# Editing an antibody Fv against a TUDOR domain-containing protein

The target was the hypervirulence associated protein TUDOR domain-containing protein from Alphaproteobacteria.

Target sequence: MTTPYETGTRVEWDWGRGTAQGFITETFTQPVARTLKGAHVKRNASDDNPAYLIRHDSGSDVLKSHSELREA

Starting Fv, numbered sequentially along each chain: VH: EVTLKESGPALVKPTQTLTLTCTFSGFSLSTSRISAGWIRQPPGKALEWLANIYPTDLKAYNPSLKNRLTISKDTSKNQVVLTMTNMDPVDTATYYCARIHDNILDVWGQGTMVTVSS VL: DIQMTQSPSSLSASVGDRVTITCLASEDIWTGLAWYQQKPGKAPKLLIYAASKLQSGVPSRFSGSGSGTDYTLTISSLQPEDFATYYCQQRLDEPWTFGGGTKVEIK

Folding the sequences together gives this model.
């Protein structure tokens, strides 16, 4: 079973040719969508692959699945 | 036990601004992990979602209300506030606040009836 | 926007009956659906979340099913306290939208 990241955990993900980092702000084990900076983003969260709202270091919010993330 | 209570005026005149306050008990908004929402229900009609406020102050609004809504937190008072401008008789409804946990409206306030008339 | 079409708008039933209420979403909502019970003069009460998961404290005679666009609430043996109005709600995508409600009345 997947152990969700706790709020405040620093994570990173692939972005362009590099990586981006931020902090977990919200955890979901249910499907979720948000409009983030005009983009419509959806993730099909479950207990086995949770999703997260993340505050990117630039100050914007992103929505990512557990499988897209690693602890930084 | 978590409870929510809506407060605000029972009667508002057309064109006035409505301010509703949702006060949380048994739970602290100062943690900023928990989200809240507002829903209304005109008498005898279906529920209508109004707005959500999420951690880090991210917000969402029902677009059918054309920027009439503002939602905010006052964590020092353990409150969530909804402001709705330019009230009209069609806005007469019971207004509910609710806690959002894991994208679910899991705890609701008892509701407050707001009548908009001259 | 995702529209929720709930049917029937009302039904009459006797204690002990099996009751089925349906909701159709205008697009796939990935089981991002909740069911609420509302009694006159009261706030809605969450019964089912994620289409099929029973909220704590809700009797097991309530169940939910469905996927994609088609969802169902079932009450396996209707009790006197179950006469109420039931609402579905998609909460996958904003704006969150509710069905029109189903009033369950005593036959």
């Amino acid at each position: 079973m997947t152990t969700p990241y706790e709020t405040g955990t620093r994570v990173e993900w692939d972005w362009g040719r590099g990586t981006a980092q931020g902090f977990i702000t919200e955890t979901f084990t249910q499907p979720v969508a948000r409009t983030l900076k005009g983009a419509h983003v959806k993730r099909n969260a479950s207990d086995d692959n949770p999703a997260y709202l993340i505050r990117h270091d630039s100050g914007s919010d992103v929505l990512k699945s557990h499988s897209e993330l690693r602890e930084a | 036990e978590v409870t929510l209570k809506e407060s605000g005026p029972a009667l508002v005149k057309p064109t006035q601004t409505l301010t509703l306050t949702c006060t949380f008990s048994g739970f602290s908004l100062s943690t900023s992990r928990i989200s809240a929402g507002w829903i209304r229900q005109p008498p005898g009609k279906a529920l209508e979602w109004l707005a959500n406020i999420y951690p880090t102050d991210l917000k969402a609004y029902n677009p059918s209300l054309k920027n009439r809504l503002t939602i905010s937190k006052d964590t020092s008072k353990n409150q969530v506030v909804l402001t709705m401008t330019n009230m009209d008789p069609v806005d007469t409804a019971t207004y509910y606040c609710a806690r959002i946990h894991d994208n679910i409206l899991d705890v609701w306030g008892q509701g407050t009836m707001v009548t908009v008339s001259s | 926007d995702i529209q929720m079409t709930q049917s029937p708008s009302s039904l009459s039933a006797s204690v002990g009956d099996r009751v089925t209420i349906t909701c159709l979403a205008s697009e796939d909502i990935w089981t991002g659906l909740a069911w609420y019970q509302q009694k006159p003069g009261k706030a809605p009460k969450l019964l089912i979340y994620a289409a099929s998961k029973l909220q704590s404290g809700v009797p097991s005679r309530f169940s939910g099913s469905g996927s994609g666009t088609d969802y169902t609430l079932t009450i396996s043996s209707l009790q006197p306290e179950d006469f109420a109005t039931y609402y579905c709600q998609q909460r996958l995508d904003e704006p969150w939208t509710f069905g029109g409600g189903t009033k369950v009345e005593i036959k």

All structures and binding effects were predicted by computation, and none was measured experimentally.

## Candidate 1: heavy I34M, heavy I104T and light R91F

Heavy Ile34 had no stable target contact, and heavy Ile104 grazed target Gln30. Light Arg91 lay against Gln30 and hydrogen-bonded to the target's Pro31 backbone. Editing all three left predicted affinity about the same, so the starting design remained the parent sequence.

Heavy Thr104 hydrogen-bonded to target Gln30, light Phe91 kept the packing but lost the backbone bond, and heavy Met34 stayed uninvolved. Gains and losses may have cancelled.

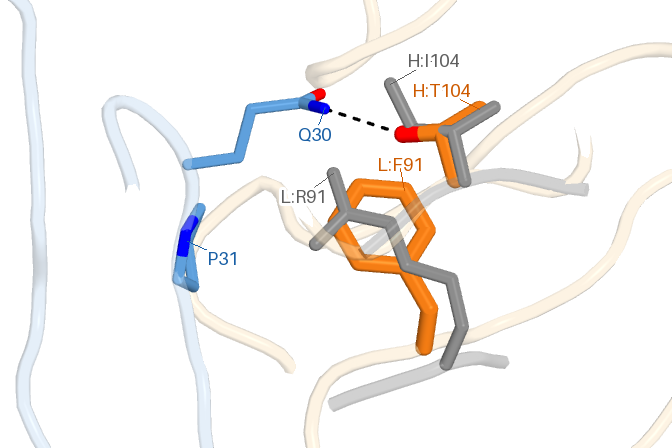
Light R91F and heavy I104T beside target Gln30 and Pro31, with old side chains gray, new ones orange and target residues blue. In every panel, a dashed line is a polar contact in that particular model; some don't hold up in repeat predictions, and the text doesn't count them.

## Candidate 2: light R91S

Light Arg91, with its contacts to target Gln30 and Pro31, became serine. Predicted affinity increased, and the edit was carried forward.

Light Ser91 only brushed target Pro31, but heavy Ile104 now packed against target Gln30, while heavy Ser35 and Thr56 gained hydrogen bonds to target Glu26 and Asp61, respectively. Removing the long, charged side chain may have let the heavy chain settle closer.

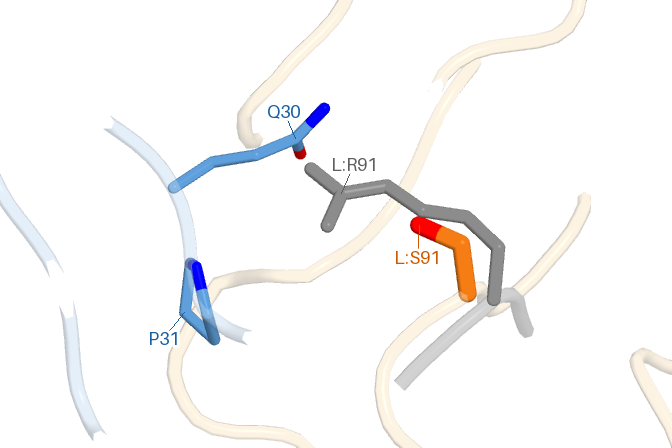
Light R91S beside target Gln30 and Pro31.

## Candidate 3: heavy P55F

Phenylalanine replaced heavy Pro55, which rested on target Glu26. The edit was predicted to impair binding severely and was not kept.

The complex could not be modelled reliably, so no contacts explained the result. Proline restricts a loop's backbone, and exchanging it for a large ring may have disturbed CDR-H2 in this sequence context.

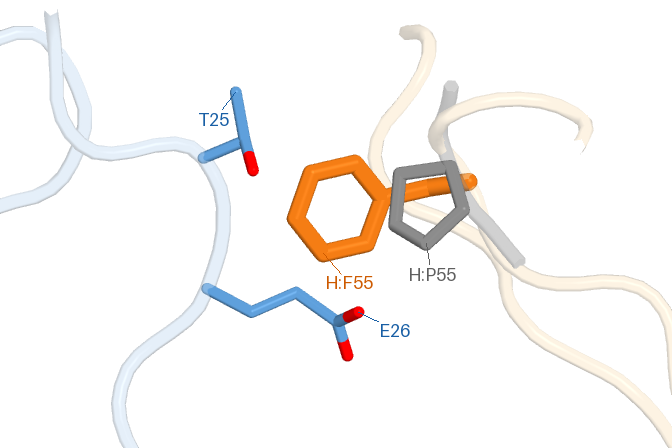
Heavy P55F laid onto the parent sequence's pose, near target Thr25 and Glu26.

## Candidate 4: heavy N103D

Heavy Asn103 packed against target Phe28 and Val32 and hydrogen-bonded to the target's Arg34 and Pro31 backbone. With aspartate there, predicted affinity decreased sharply, and the parent sequence stood.

No dependable binding geometry emerged. A negative charge might seem suited to a nearby arginine, but aspartate lacks the amide donor that a backbone carbonyl needs, which probably mattered more.

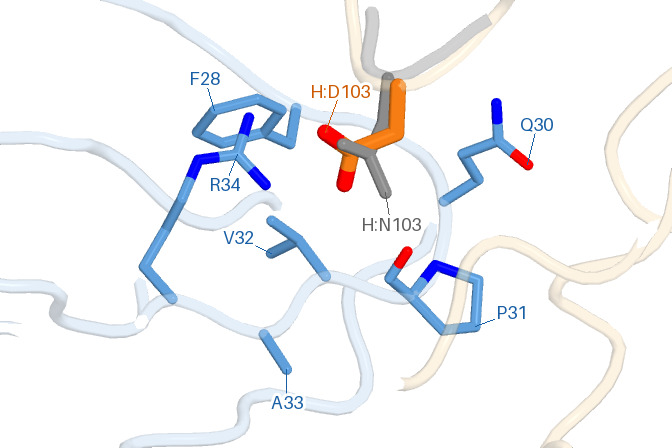
Heavy N103D laid onto the parent sequence's pose, among target Phe28, Pro31, Val32 and Arg34.

## Candidate 5: heavy D102N

Heavy Asp102 lay against target Phe28 and Thr29, hydrogen-bonded to Thr29's side chain and backbone, and used its own backbone to bond to target Gln30. Asparagine was predicted to improve binding and entered the parent sequence.

Heavy Asn102 preserved those hydrogen bonds and the Phe28 packing, although light Ala50 lost a backbone bond to target Gln30. The contacts did not explain the gain; perhaps a neutral amide cost less to bury than a carboxylate.

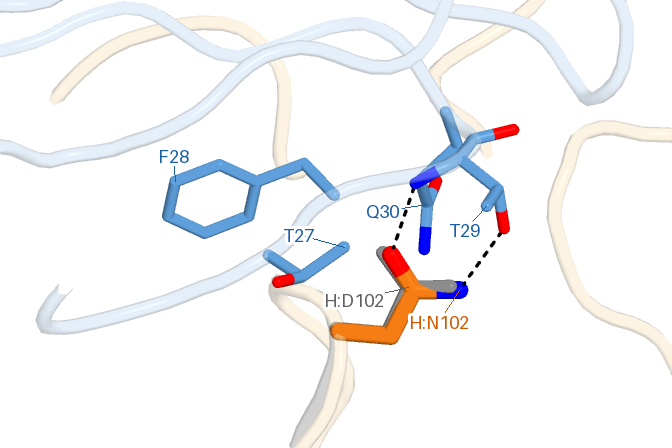
Heavy D102N beside target Phe28, Thr29 and Gln30.

## Candidate 6: heavy L58E

Heavy Leu58, in hydrophobic contact with target Leu36, became glutamate. Predicted affinity decreased, and the candidate was set aside.

Heavy Glu58 merely skimmed target Thr35. Heavy Ser35 lost its bond to target Glu26, and heavy Thr56 lost packing with target Thr25 and a backbone bond to target Arg55. On its own, the edit appeared to loosen the surrounding interface.

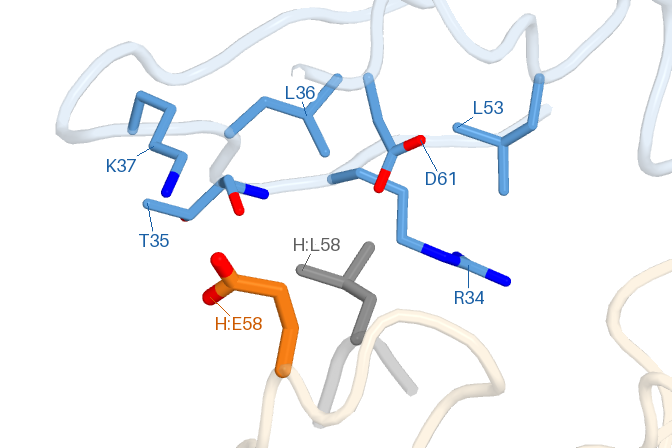
Heavy L58E near target Thr35, Leu36 and Lys37.

## Candidate 7: heavy P55F

Heavy Pro55, still against target Glu26, was changed to phenylalanine in a parent sequence now carrying heavy D102N. A large decrease in predicted affinity followed, and proline stayed.

Again the binder could not be placed with confidence, suggesting that the CDR-H3 edit had done little to accommodate the ring.

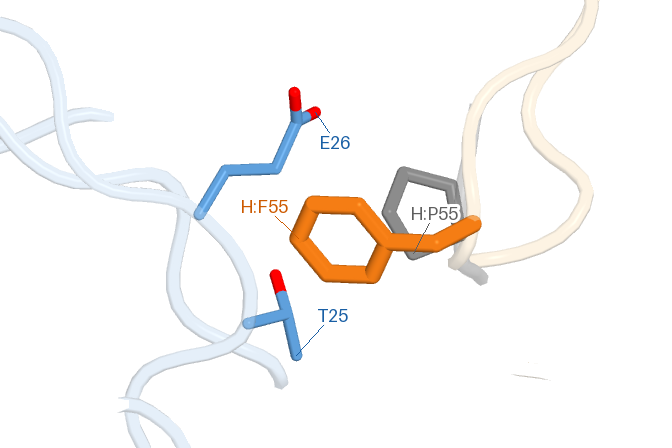
Heavy P55F superimposed on the parent sequence's pose, beside target Thr25 and Glu26.

## Candidate 8: heavy S35Y

Tyrosine took the place of heavy Ser35, a hydrogen-bond partner of target Glu26. This was predicted to impair binding greatly, so the edit was dropped.

Heavy Tyr35 made only marginal contact with Glu26, and heavy Thr56 lost its packing with target Thr25 and backbone bond to target Arg55. Although tyrosine also has a hydroxyl, its ring was probably too bulky to position it usefully.

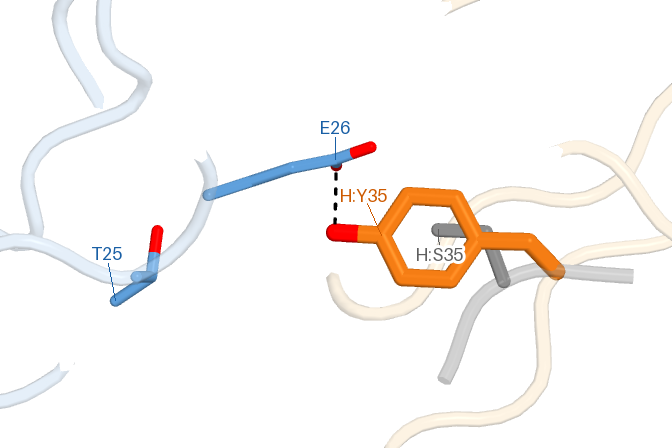
Heavy S35Y beside target Thr25 and Glu26.

## Candidate 9: heavy S35N, P55F and L58E

Before these edits, heavy Ser35 hydrogen-bonded to target Glu26, heavy Pro55 rested on that same residue, and heavy Leu58 met target Leu36. Together the edits increased predicted affinity, and all three were carried forward.

Heavy Asn35 kept the Glu26 bond, heavy Phe55 spread across target Thr25, Glu26 and Leu53, and heavy Glu58 lightly touched target Thr35, Leu36 and Lys37. Heavy Thr56 let go of target Thr25 and Arg55. Two of these edits had been unfavorable alone, so the combination may have repositioned CDR-H2 in a way that fitted the ring. No single edit could be credited.

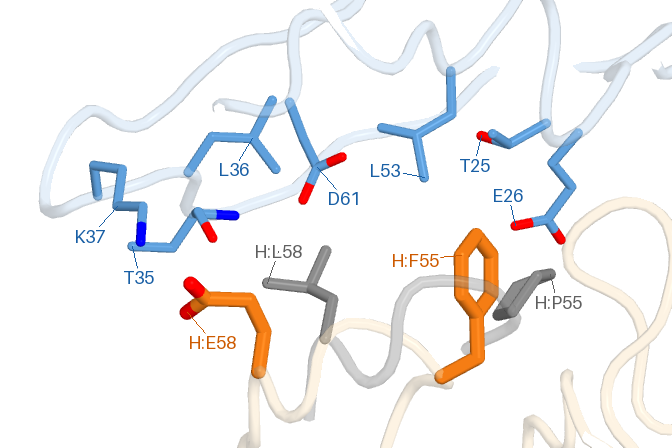
Heavy P55F and L58E near target Thr25, Glu26, Thr35, Leu36 and Leu53.

## Candidate 10: heavy T56K, heavy N103Q and light G32S

Heavy Thr56 grazed target Leu53 and Asp61, and light Gly32 grazed target Gln30 and Pro31. Heavy Asn103 held target Phe28, Gln30, Pro31, Val32 and Arg34. Predicted affinity decreased steeply with the three replacements, and none was retained.

Without a trustworthy model of the complex, the cause remained open. Glutamine's extra length may have misplaced the amide at heavy 103, but either other edit could have contributed.

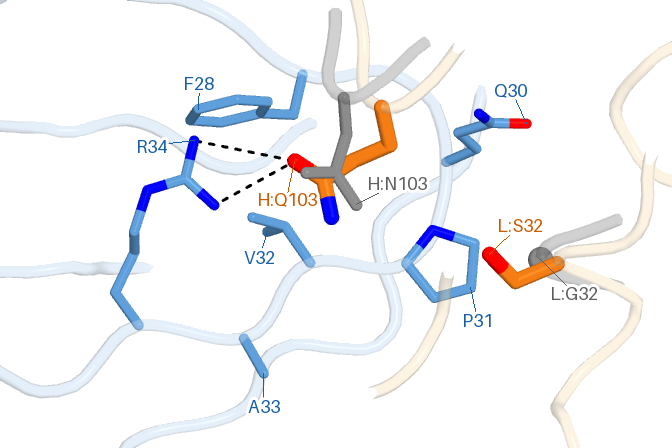
Heavy N103Q and light G32S laid onto the parent sequence's pose, near target Phe28, Gln30, Pro31 and Arg34.

## Candidate 11: heavy R33V

Heavy Arg33, then lying against target Thr25, was shortened to valine. The edit was predicted to improve binding and joined the parent sequence.

Heavy Val33 packed against target Glu26 and heavy Thr56 against target Asp61, while heavy Phe55 left target Leu53. Arginine had formed no salt bridge here, so a compact side chain may have provided packing with less loss of flexibility.

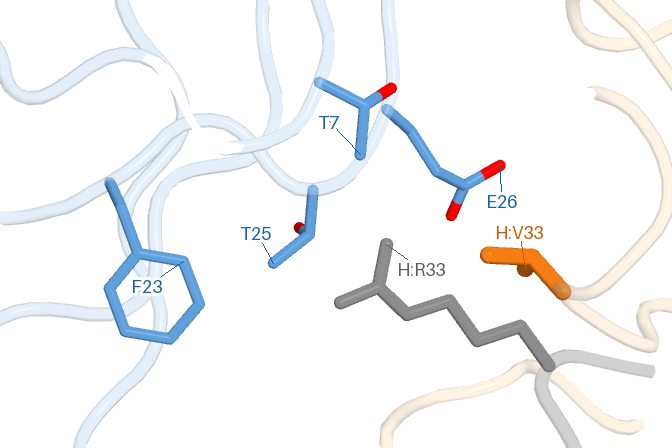
Heavy R33V near target Thr7, Phe23, Thr25 and Glu26.

## Candidate 12: light A50R and K53L

The backbone of light Ala50 hydrogen-bonded to target Gln30. Light Lys53 bonded to the target's Thr29 backbone and formed a salt bridge with target Asp47. Replacing both decreased predicted affinity, leaving the parent sequence unchanged.

Light Arg50 kept the Gln30 bond, added packing there and took over both of lysine's interactions, while light Leu53 had no lasting contact. The contacts alone did not explain the loss, though lysine may have reached those partners with less strain.

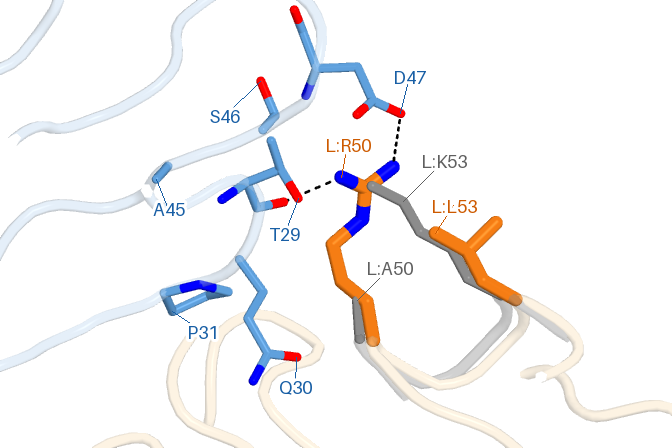
Light A50R and K53L near target Thr29, Gln30 and Asp47.

## Candidate 13: light Y49Q

Light Tyr49, a framework residue just touching target Gln30, became glutamine. Predicted affinity was essentially unchanged, and tyrosine was retained.

Light Gln49 hydrogen-bonded to Gln30, and heavy Phe55 regained target Leu53. The new bond may only have repaid the cost of displacing water.

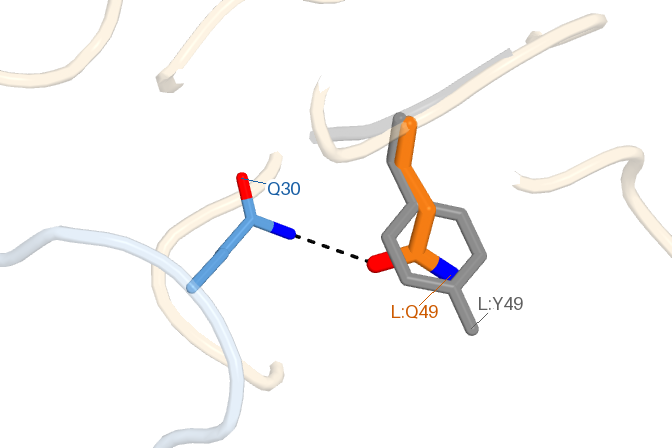
Light Y49Q beside target Gln30.

## Candidate 14: heavy A60P and light D93E

Heavy Ala60 had no persistent target contact, whereas light Asp93 hydrogen-bonded to target His40 and formed a salt bridge with target Lys42. The pair of edits increased predicted affinity, and both were kept.

Light Glu93 preserved both interactions, and it and light Leu92 now packed against Lys42. Heavy Pro60 stayed clear of the target. Glutamate's reach, a loop stiffened by proline, or both could have been responsible.

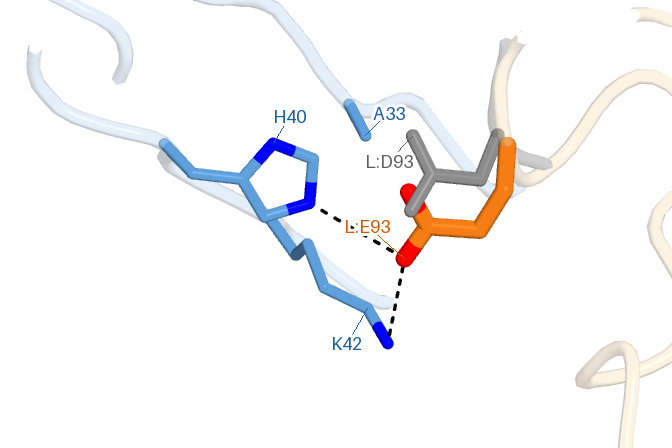
Light D93E near target Ala33, His40 and Lys42.

## Candidate 15: heavy E58Y

Heavy Glu58, by now resting on target Thr35, was exchanged for tyrosine. The edit was predicted to impair binding strongly and was discarded.

Heavy Tyr58 packed against target Arg34 and Thr35 and hydrogen-bonded to the latter. Heavy Phe55 gained packing with target Glu26 and Leu53, while heavy Thr56 lost Leu53. These mostly richer contacts did not account for the result.

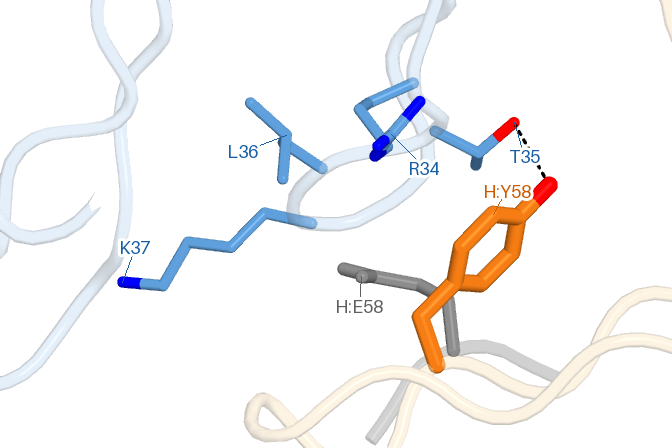
Heavy E58Y beside target Arg34, Thr35, Leu36 and Lys37.

## Candidate 16: light S91N and E94D

Light Ser91 brushed target Gln30 and Pro31, and light Glu94 brushed target Ala33 and Arg34. Predicted affinity held roughly steady when both were edited, so the parent sequence stood.

Light Asn91 hydrogen-bonded to target Gln30, and light Asp94 made no stable contact. Gln30 lost its bonds to the backbones of heavy Asn102, heavy Asn103 and light Ala50, suggesting that it had simply traded partners.

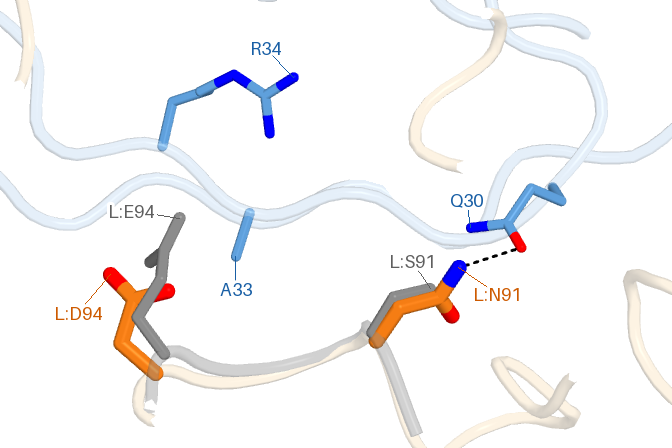
Light S91N and E94D near target Gln30, Ala33 and Arg34.

## Candidate 17: heavy T56I and I104V

Heavy Thr56 sat against target Leu53 and Asp61, and heavy Ile104 against target Gln30. These edits made little difference to predicted affinity and were not adopted.

Heavy Ile56 added packing with target Arg34, but heavy Val104 scarcely reached Gln30, which also lost its bond to the heavy Asn103 backbone. The effects may have offset each other.

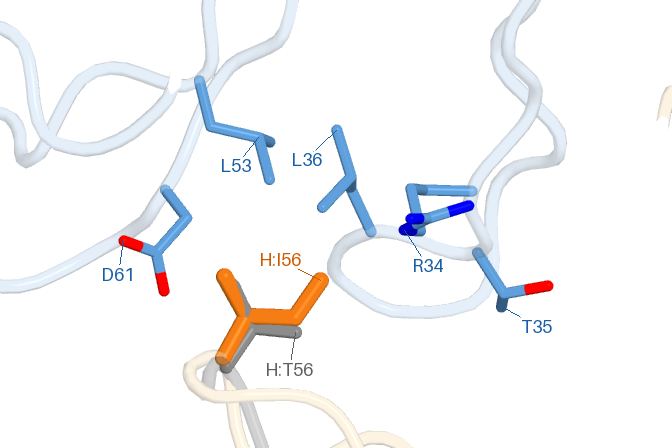
Heavy T56I near target Arg34, Leu53 and Asp61.

## The resulting design

Candidate 14 was the best overall, with predicted binding far better than the start's. It carried heavy R33V, S35N, P55F, L58E, A60P and D102N, plus light R91S and D93E, and its interface was modelled with confidence.

Final sequence: VH: EVTLKESGPALVKPTQTLTLTCTFSGFSLSTSVINAGWIRQPPGKALEWLANIYFTDEKPYNPSLKNRLTISKDTSKNQVVLTMTNMDPVDTATYYCARIHNNILDVWGQGTMVTVSS VL: DIQMTQSPSSLSASVGDRVTITCLASEDIWTGLAWYQQKPGKAPKLLIYAASKLQSGVPSRFSGSGSGTDYTLTISSLQPEDFATYYCQQSLEEPWTFGGGTKVEIK

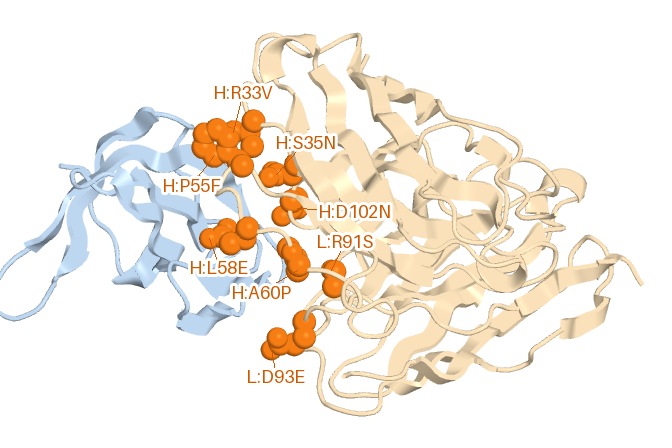
The final complex, with the target pale blue, the binder pale orange and side chains differing from the start as orange spheres.

## What the target wanted from a binder

Along target Phe28 to Arg34, the predictions favored short, neutral amides at heavy 102 and 103, with asparagine outperforming aspartate at both. Heavy Ile104 and light Trp30 supplied packing, and light 91 suited a small polar residue. Complementary charges flanked this stretch: light Lys53 met target Asp47, and light Glu93 met target Lys42 and His40.

Around target Thr25 and Glu26, the predictions favored compact valine at heavy 33 and a small hydrogen-bond donor at heavy 35. Heavy Phe55 and Glu58 were favored only when introduced together with heavy Asn35.

The predictions argued against introducing either of those CDR-H2 edits alone, against tyrosine at heavy 35 or 58, and against shifting the positive charge from light 53 to 50. Candidates that added side-chain hydrogen bonds to target Gln30 brought no predicted gain.